# Fitting a nanobody to a helix–loop–helix site on a DUF86 protein

How do you cover a hydrophobic patch when charged side chains crowd its edges and a loop runs through it? That is the problem at this site on an archaeal DUF86 domain-containing protein. Two helices mix aliphatic residues with arginine, lysine and glutamate, while the loop between them exposes backbone groups that need hydrogen-bond partners if buried.

Target sequence: MNLKDLIREVIERGIYYEGAIILKSLAEKLHDIEKGEGDCGIIEAFEIGLLLGSLRNHLFYDEYIKLENLVLDSIEKCLLRKK

Starting nanobody (VHH): EVQLQASGGGLVQAGGSLRLSCAASGRTDSVFLVAWFRQAPGKEREFVTAIILIFGSSSYTDSVKGRFTISRDNAKNTVYLEMNSLKPEDTAVYYCATRTGKRIRFTSKPEDYDYWGQGTQVTVSS

Backbone model:
Amino acid sequence: MNLKDLIREVIERGIYYEGAIILKSLAEKLHDIEKGEGDCGIIEAFEIGLLLGSLRNHLFYDEYIKLENLVLDSIEKCLLRKK
Amino acid sequence: EVQLQASGGGLVQAGGSLRLSCAASGRTDSVFLVAWFRQAPGKEREFVTAIILIFGSSSYTDSVKGRFTISRDNAKNTVYLEMNSLKPEDTAVYYCATRTGKRIRFTSKPEDYDYWGQGTQVTVSS
């Protein structure tokens, strides 16, 4: 499952507007990393972690775990790409 | 407090194409879901397609999948409906509508939409 599929599942069951904004922000950061435009240093990883943590109250448990795995995969690929 | 203006309707032959526009004005910061509905003579208003603007995600009724495409231009606060391979049964007045509210989700129920544009007639001949 990719991030686009996860977002579709979330909006099928519904999400509170504040959670949607946070999810959009996180998705943009992951997209930037995928394109090679984003940084995956300590500051960016911390910001991503804060966004992910803020989504804990907006996602079902299984959705949150899927998102966490997507975030970890994205950061790992970025770190490998840099060195 | 949200005004919607639908346009782009007309008369086309079967197999033809049209592009409808839904322009939003007023309190557009609360517009998260825009849908197209249609109403043929003697029938109830039926859901055609919707787009969630923040994600660009779309949903379609089965009868229009592969033929219709909903899209957005956030800079113009405008949503488009590209209609291809038109059939006589697509003949209807097309309405755009938006839902305001705290929970963002797809819905196909007309009663879930708060603001409606005036309709634009689409007529597909023979």

All structures and binding outcomes here are computational estimates, and none has been measured. Numbering is sequential along each chain, with no antibody scheme applied.

In the starting model, the binder's CDR2 lays Ile52, Ile54 and Phe55 against the helices, CDR3 forms backbone hydrogen bonds in and around the loop, and Phe32 of CDR1 meets target Tyr17. Each variant is built on the incumbent, the best design so far, and its substitutions carry forward only if it takes that place. All substitutions are in the binder, and target residues are labelled as such.

## 1. p.Ser59Met and p.Lys102Tyr

For the variant with p.Ser59Met and p.Lys102Tyr, binding to the target probably deteriorates. In the incumbent, Ser59 of CDR2 only grazes target Arg8, and Lys102 of CDR3 shares a backbone hydrogen bond with target Tyr17. Tyrosine could in principle keep that bond, but the variant cannot be placed reliably, so the cause stays open.

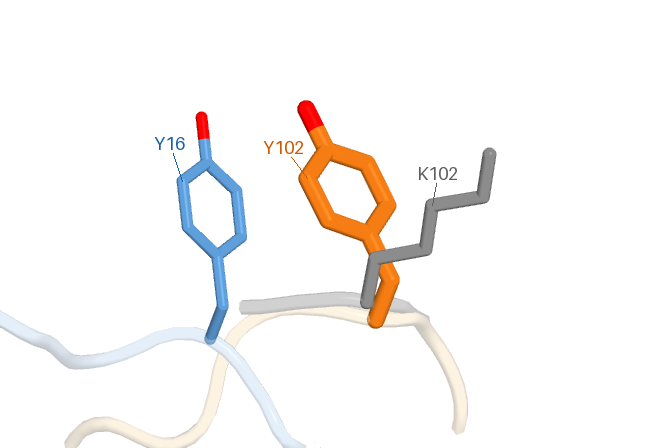
The p.Lys102Tyr substitution beside target Tyr16, with the old side chain gray, the new one orange and the target blue. Only one of the repeated predictions is pictured each time, with dashes for its possible hydrogen bonds; the text counts only contacts that most of the models share.

## 2. p.Ser59Gly and p.Lys102Glu

With p.Ser59Gly and p.Lys102Glu, binding drops, per the model. Glycine adds flexibility near target Arg8, and glutamate reverses the charge of the residue that pairs with target Tyr17. Either could matter, and there is no dependable bound structure to distinguish them.

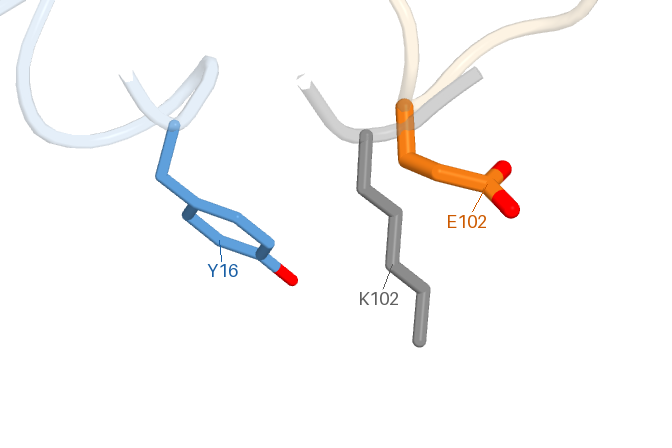
The p.Lys102Glu substitution near target Tyr16, laid onto the incumbent's pose.

## 3. p.Phe55Trp and p.Ile104Leu

The combination of p.Phe55Trp and p.Ile104Leu is predicted to be strongly affinity-lowering. Phe55 normally sits between the helices, touching target Ile7, Ile11, Ala20, Leu23 and Lys24. In CDR3, Ile104 pairs its backbone with target Ile15 and leans on target Tyr17. The new contacts are uncertain, but an indole may be too large for the groove, and leucine's different branching may suit the extended CDR3 backbone less well.

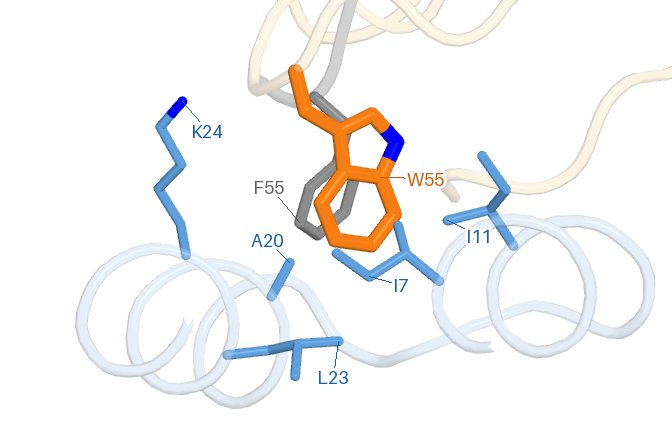
The p.Phe55Trp substitution, overlaid on the incumbent's pose among target Ile7, Ile11, Ala20, Leu23 and Lys24.

## 4. p.Ile54Tyr and p.Arg105Glu

Following p.Ile54Tyr and p.Arg105Glu, the complex is expected to be less stable. Ile54 had covered target Ala20, Ile21 and Lys24, while Arg105 of CDR3 lay over target Gly14. No trustworthy arrangement emerges, so I can only suggest that the ring crowds the helix or that glutamate is unwelcome near target Glu12.

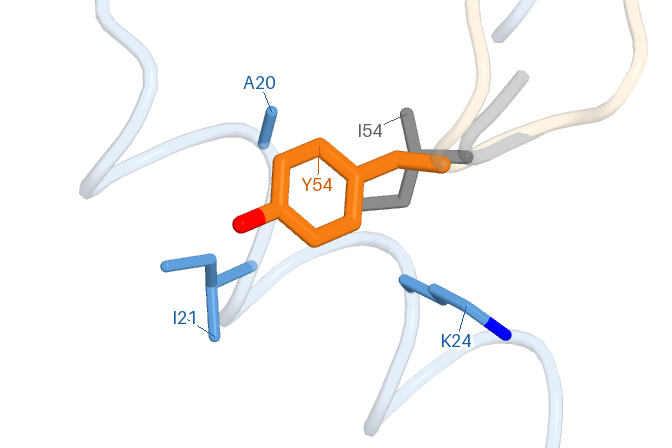
The p.Ile54Tyr substitution with target Ala20, Ile21 and Lys24.

## 5. p.Arg105Lys and p.Phe106Met

For the variant with p.Arg105Lys and p.Phe106Met, binding probably improves, and it becomes the incumbent. Lys105 keeps the positive charge and extends its contact from target Gly14 to target Glu12 and Arg13 as well. Met106 retains both of phenylalanine's interactions with target Ile11, the backbone hydrogen bond and the packing. These flexible side chains may follow the end of the helix more closely, although their contributions cannot be separated.

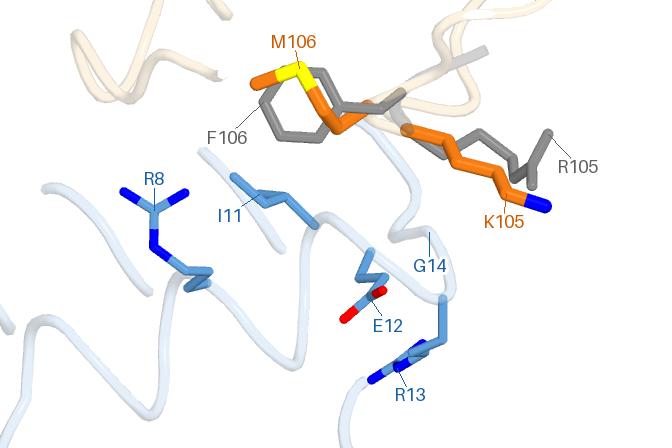
The p.Arg105Lys and p.Phe106Met substitutions with target Arg8, Ile11, Glu12, Arg13 and Gly14.

## 6. p.Phe32Ile, p.Ile54Met, p.Ser58Lys and p.Lys102Thr

With p.Phe32Ile, p.Ile54Met, p.Ser58Lys and p.Lys102Thr, modelled binding holds roughly steady, so the incumbent stays. Ile32 loses touch with target Tyr17, and Lys58 in CDR2 gives up the backbone hydrogen bond to target Arg8. Thr102 keeps its backbone pairing but lacks the salt bridge that the incumbent's Lys102 makes with target Glu18. Met106 also stops packing against target Ile11.

Meanwhile, Met54 keeps isoleucine's contacts and reaches target Tyr17 too. That gain may offset the losses, or the lost contacts may be worth little.

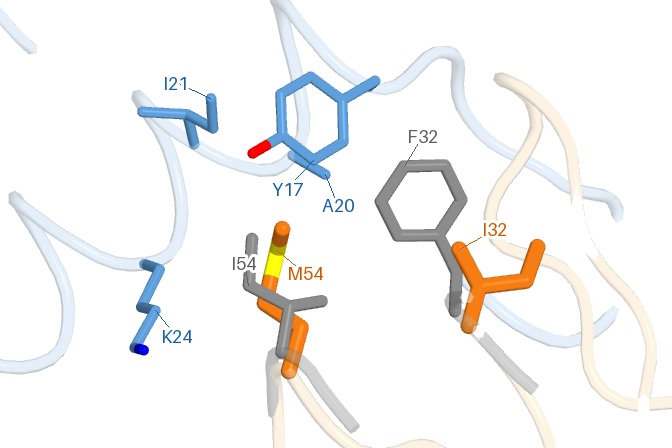
The p.Ile54Met and p.Phe32Ile substitutions with target Tyr17, Ala20, Ile21 and Lys24.

## 7. p.Ile52Leu and p.Ile104Val

The pairing of p.Ile52Leu and p.Ile104Val is computed to be affinity-lowering. Local contacts do not explain it: Leu52 still meets target Ile11, and Val104 keeps its interactions with target Ile15 and Tyr17 while adding target Ala20. Elsewhere, however, Ser58 loses its hydrogen bond to target Arg8 and Arg103 leaves target Tyr16. Small changes in shape may therefore shift how both loops sit.

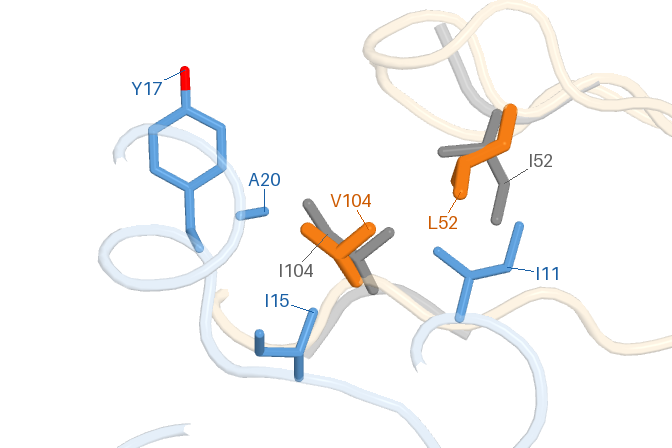
The p.Ile104Val and p.Ile52Leu substitutions with target Ile11, Ile15, Tyr17 and Ala20.

## 8. p.Ile52Arg and p.Ile104Val

Following p.Ile52Arg and p.Ile104Val, the complex is predicted to be far less stable. This differs from variant 7 only at position 52, so the extra penalty belongs to arginine in place of leucine. The bound geometry is unresolved, but pressing a long, charged group against target Ile11 would plausibly strip away its water without offering a polar partner.

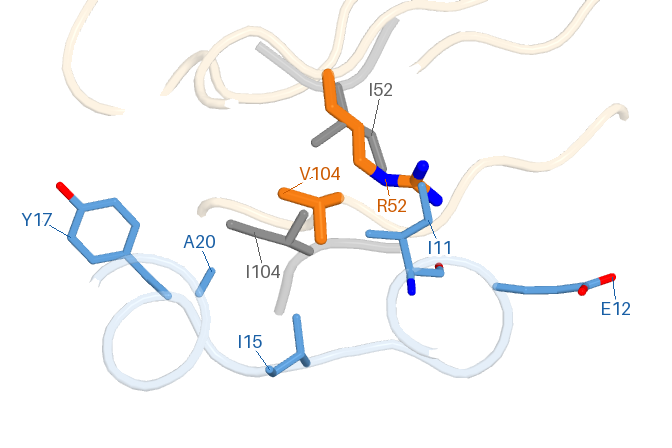
The p.Ile104Val and p.Ile52Arg substitutions, laid onto the incumbent's pose beside target Ile11, Glu12, Ile15, Tyr17 and Ala20.

## 9. p.Phe32Tyr, p.Ile54Thr, p.Arg103Asp and p.Ile104Glu

For the variant with p.Phe32Tyr, p.Ile54Thr, p.Arg103Asp and p.Ile104Glu, binding probably deteriorates sharply. In the incumbent, Phe32 and Ile104 touch target Tyr17, Ile54 covers the second helix, and Arg103 hydrogen-bonds to the backbone of target Arg13. Making the hydrophobic residues more polar and putting adjacent acids in CDR3 could make burial costly. Without a credible complex, no single substitution can be blamed.

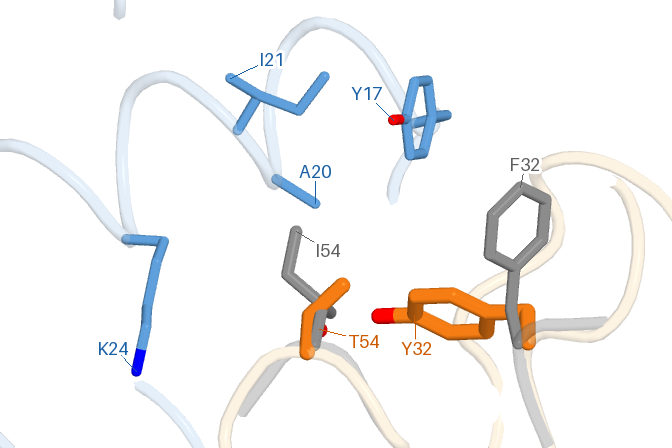
The p.Ile54Thr and p.Phe32Tyr substitutions, overlaid on the incumbent's pose with target Tyr17, Ala20, Ile21 and Lys24.

## 10. p.Val31Leu, p.Thr100Glu, p.Lys105Gly and p.Met106Phe

With p.Val31Leu, p.Thr100Glu, p.Lys105Gly and p.Met106Phe, binding drops steeply, per the model. Val31 in CDR1 and Thr100 in CDR3 had no persistent target contacts. Glycine removes the side chain that lay along target Glu12, Arg13 and Gly14, and it may loosen the neighbouring backbone bond from position 106 to target Ile11. That is inference, since the variant's placement is unreliable.

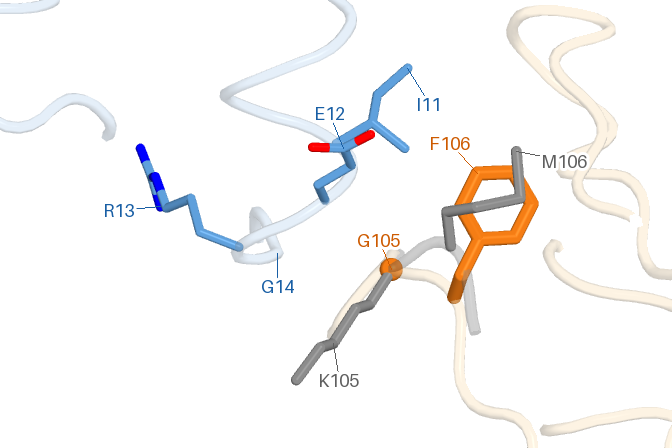
The p.Lys105Gly and p.Met106Phe substitutions with target Ile11, Glu12, Arg13 and Gly14.

## 11. p.Phe55Tyr and p.Lys105Asn

The variant carrying p.Phe55Tyr and p.Lys105Asn is predicted to have much lower affinity. Tyrosine brings a hydroxyl to the largely nonpolar groove that Phe55 occupies. Asparagine is shorter than lysine and uncharged, so it may cover target Glu12, Arg13 and Gly14 poorly. The model settles on no clear binding mode that could test either idea.

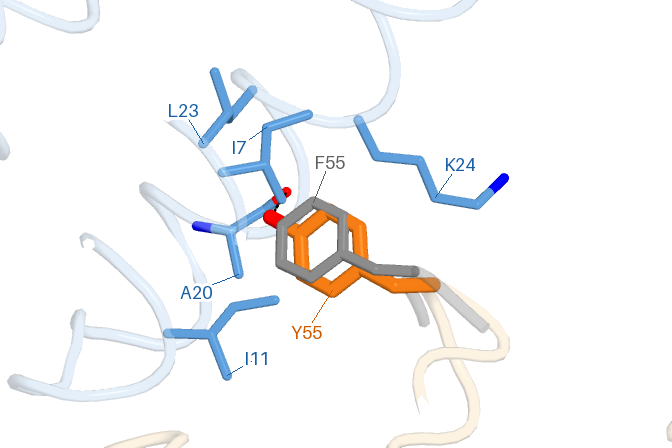
The p.Phe55Tyr substitution with target Ile7, Ile11, Ala20, Leu23 and Lys24.

## 12. p.Ile54Val, p.Ser57Gly, p.Ser58Trp and p.Lys102Leu

Following p.Ile54Val, p.Ser57Gly, p.Ser58Trp and p.Lys102Leu, the complex is expected to be much less stable. Valine shortens the side chain facing target Ala20, Ile21 and Lys24, glycine may loosen CDR2, and tryptophan adds bulk where Ser58 bonded to target Arg8. Leucine cannot keep the salt bridge to target Glu18. The resulting contacts are too uncertain to show which matters most.

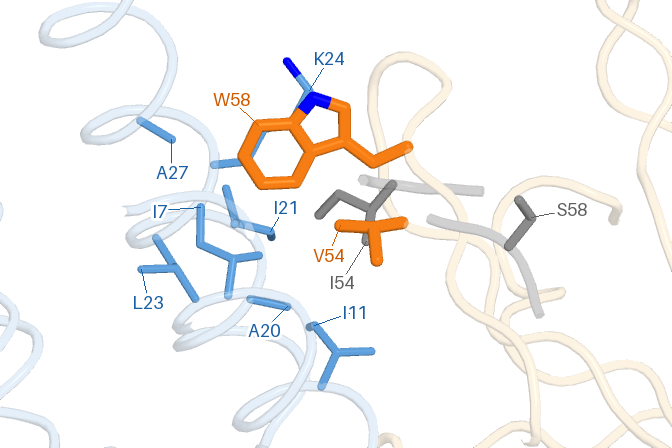
The p.Ile54Val and p.Ser58Trp substitutions with target residues including Ile7, Ile11, Ala20, Ile21 and Lys24.

## 13. p.Val34Met and p.Lys105Gly

For the variant with p.Val34Met and p.Lys105Gly, binding probably deteriorates severely. Val34 in CDR1 has no regular contact with the target, although a longer residue there could disturb the nanobody's own packing. As in variant 10, Gly105 accompanies a large loss and an ill-defined complex. The repetition suggests that a side chain over target Glu12, Arg13 and Gly14 matters, though neither variant isolates it.

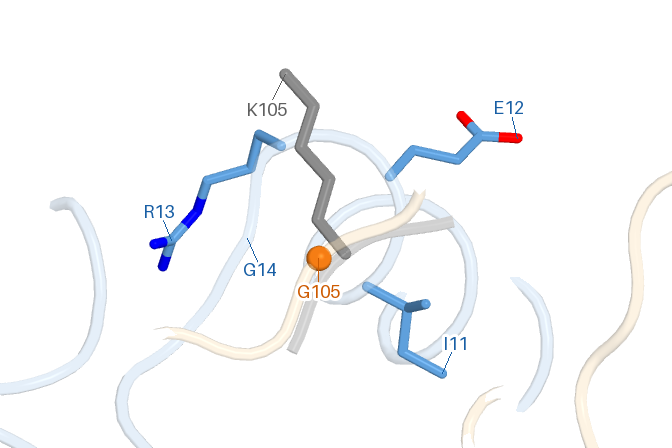
The p.Lys105Gly substitution with target Ile11, Glu12, Arg13 and Gly14.

## 14. p.Ser57Ile and p.Asp114Gln

With p.Ser57Ile and p.Asp114Gln, modelled binding rises, and both substitutions carry forward. Ser57 in CDR2 only brushed target Ile7 and Ile11, whereas Ile57 rests against both and against target Arg8. Burying more of this helix face is the natural explanation. Position 114 in CDR3 makes no lasting target contact before or after, but removing its charge could help indirectly.

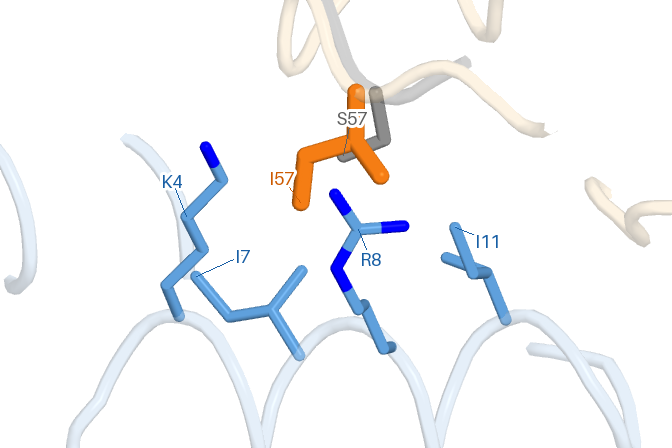
The p.Ser57Ile substitution with target Lys4, Ile7, Arg8 and Ile11.

## 15. p.Ile54Pro and p.Ser58Arg

The combination of p.Ile54Pro and p.Ser58Arg is computed to be strongly affinity-lowering. Proline replaces the side chain covering target Ala20, Ile21 and Lys24 and constrains the backbone just before Phe55. Arg58 might repel target Arg8, although Lys58 was tolerated in variant 6, so charge alone is an unconvincing explanation. No reliable structure settles the matter.

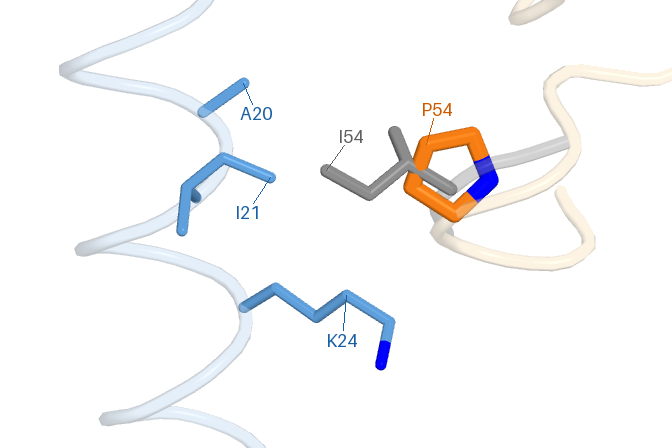
The p.Ile54Pro substitution with target Ala20, Ile21 and Lys24.

## 16. p.Ile57Leu and p.Ser58Glu

Following p.Ile57Leu and p.Ser58Glu, the complex is predicted to be less stable. Leu57 still touches target Arg8 and Ile11 but loses target Ile7, suggesting that isoleucine's branching fits better. Glu58 keeps the backbone hydrogen bond to target Arg8 without adding a salt bridge. A nearby opposite charge does not guarantee an ion pair.

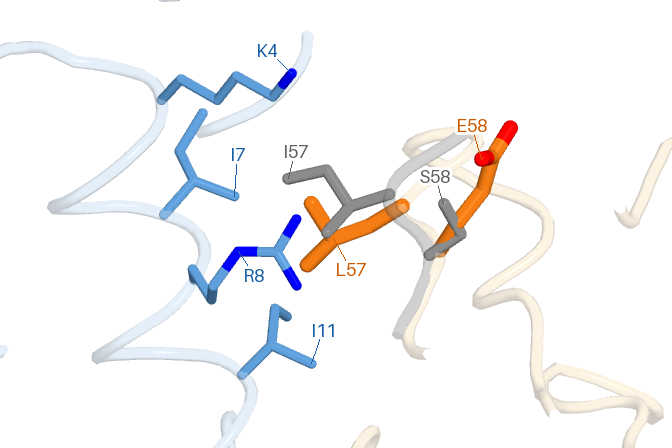
The p.Ile57Leu and p.Ser58Glu substitutions with target Lys4, Ile7, Arg8 and Ile11.

## 17. p.Val31Thr and p.Met106Phe

For the variant with p.Val31Thr and p.Met106Phe, binding probably deteriorates. Position 31 has no consistent target contact with either side chain. Phe106 still lies against target Ile11 but loses the backbone hydrogen bond to it. Phenylalanine made that bond in the starting design, so any difficulty in accommodating the ring seems to depend on its surroundings.

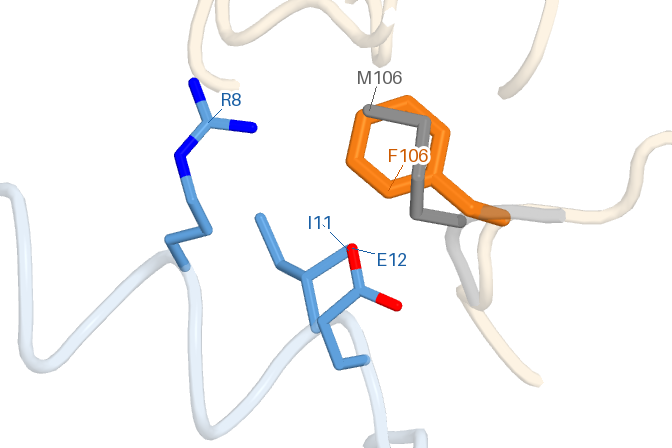
The p.Met106Phe substitution with target Arg8, Ile11 and Glu12.

## 18. p.Ile52Glu and p.Phe55Tyr

With p.Ile52Glu and p.Phe55Tyr, binding drops, per the model. Tyr55 keeps the groove contacts and adds a hydrogen bond to the backbone of target Ala20. Ile54 also gains target Tyr17, and Lys102 forms a salt bridge with target Glu18.

On the other helix, Glu52 hardly reaches target Ile11, Ile57 loses that same residue, and Lys105 leaves target Glu12. My reading is that the new interactions do not repay the lost cover around target Ile11.

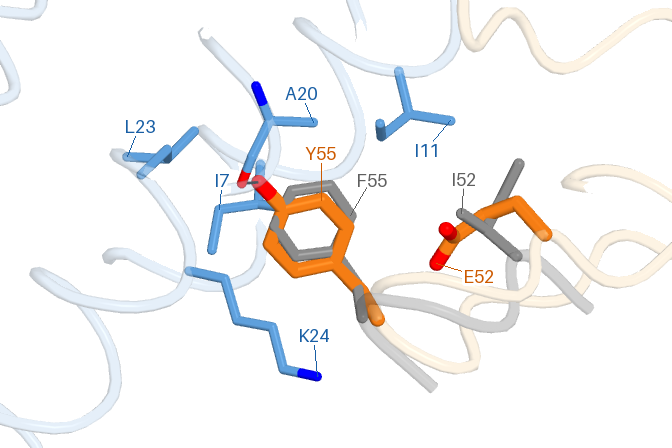
The p.Phe55Tyr and p.Ile52Glu substitutions with target Ile7, Ile11, Ala20, Leu23 and Lys24.

## 19. p.Leu33Ile, p.Ser58Asp, p.Arg103Met and p.Ser108Thr

The variant carrying p.Leu33Ile, p.Ser58Asp, p.Arg103Met and p.Ser108Thr is predicted to be affinity-enhancing and becomes the incumbent. Asp58 keeps the backbone hydrogen bond to target Arg8 and adds the salt bridge that the longer Glu58 did not make.

Met103 gives up arginine's hydrogen bond to the backbone of target Arg13, but it covers target Ile15 as well as target Gly14 and Tyr16. It also removes a positive charge that sat near target Arg13 in the starting model. Ile33 in CDR1 and Thr108 in CDR3 make no sustained target contacts, so positions 58 and 103 are the likelier contributors, though neither is tested alone.

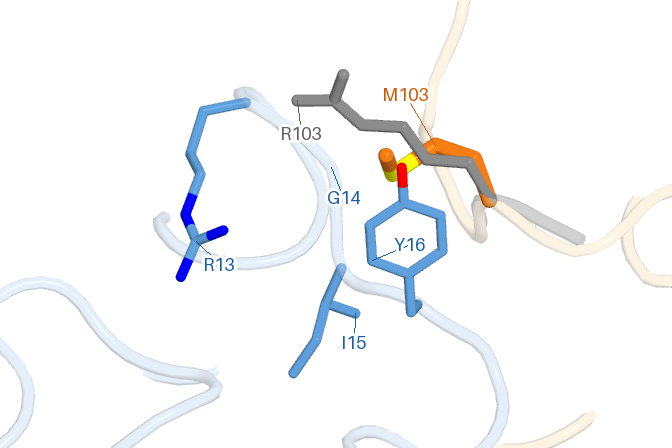
The p.Arg103Met substitution with target Arg13, Gly14, Ile15 and Tyr16.

## What this target wants from a binder

Variant 19 is the best design overall, with a confidently modelled interface and far better predicted binding than the start. It accumulates p.Leu33Ile, p.Ser57Ile, p.Ser58Asp, p.Arg103Met, p.Arg105Lys, p.Phe106Met, p.Ser108Thr and p.Asp114Gln.

Final sequence: EVQLQASGGGLVQAGGSLRLSCAASGRTDSVFIVAWFRQAPGKEREFVTAIILIFGIDSYTDSVKGRFTISRDNAKNTVYLEMNSLKPEDTAVYYCATRTGKMIKMTTKPEDYQYWGQGTQVTVSS

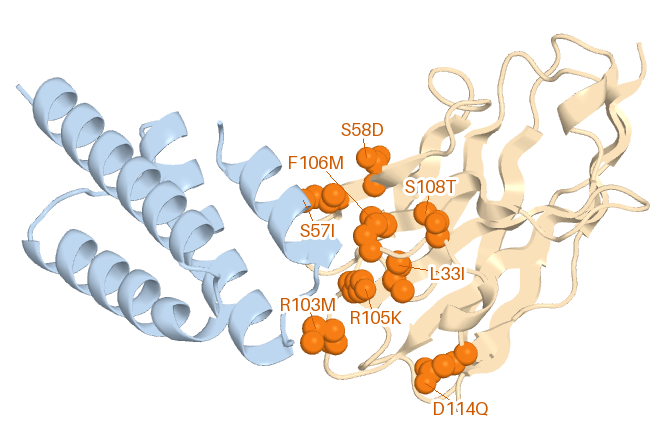
The whole final complex, with the target pale blue, the binder pale orange and side chains that differ from the start as orange spheres.

The predictions favor a hydrophobic CDR2 shaped to both helices. Ile52, Phe55 and Ile57 surround target Ile11, with Phe55 spanning the groove and Ile54 covering target Ala20, Ile21 and Lys24. Methionine also appears tolerable at position 54. At the edge, a short acid at position 58 pairs with target Arg8.

In CDR3, they favor preserving the backbone hydrogen bonds from positions 102, 104 and 106 to target Tyr17, Ile15 and Ile11, respectively. The preferred side chains are flexible, nonpolar methionines at 103 and 106, isoleucine at 104 and lysine at 105.

They disfavor designs with charge at 52, proline or polar residues at 54, larger rings at 55, or glycine, asparagine or glutamate at 105. Even isoleucine-to-leucine swaps occur only in variants predicted to bind less well. Because the substitutions come in groups, each preference is provisional, but together they favor keeping target Ile11 closely covered and the CDR3 backbone paired.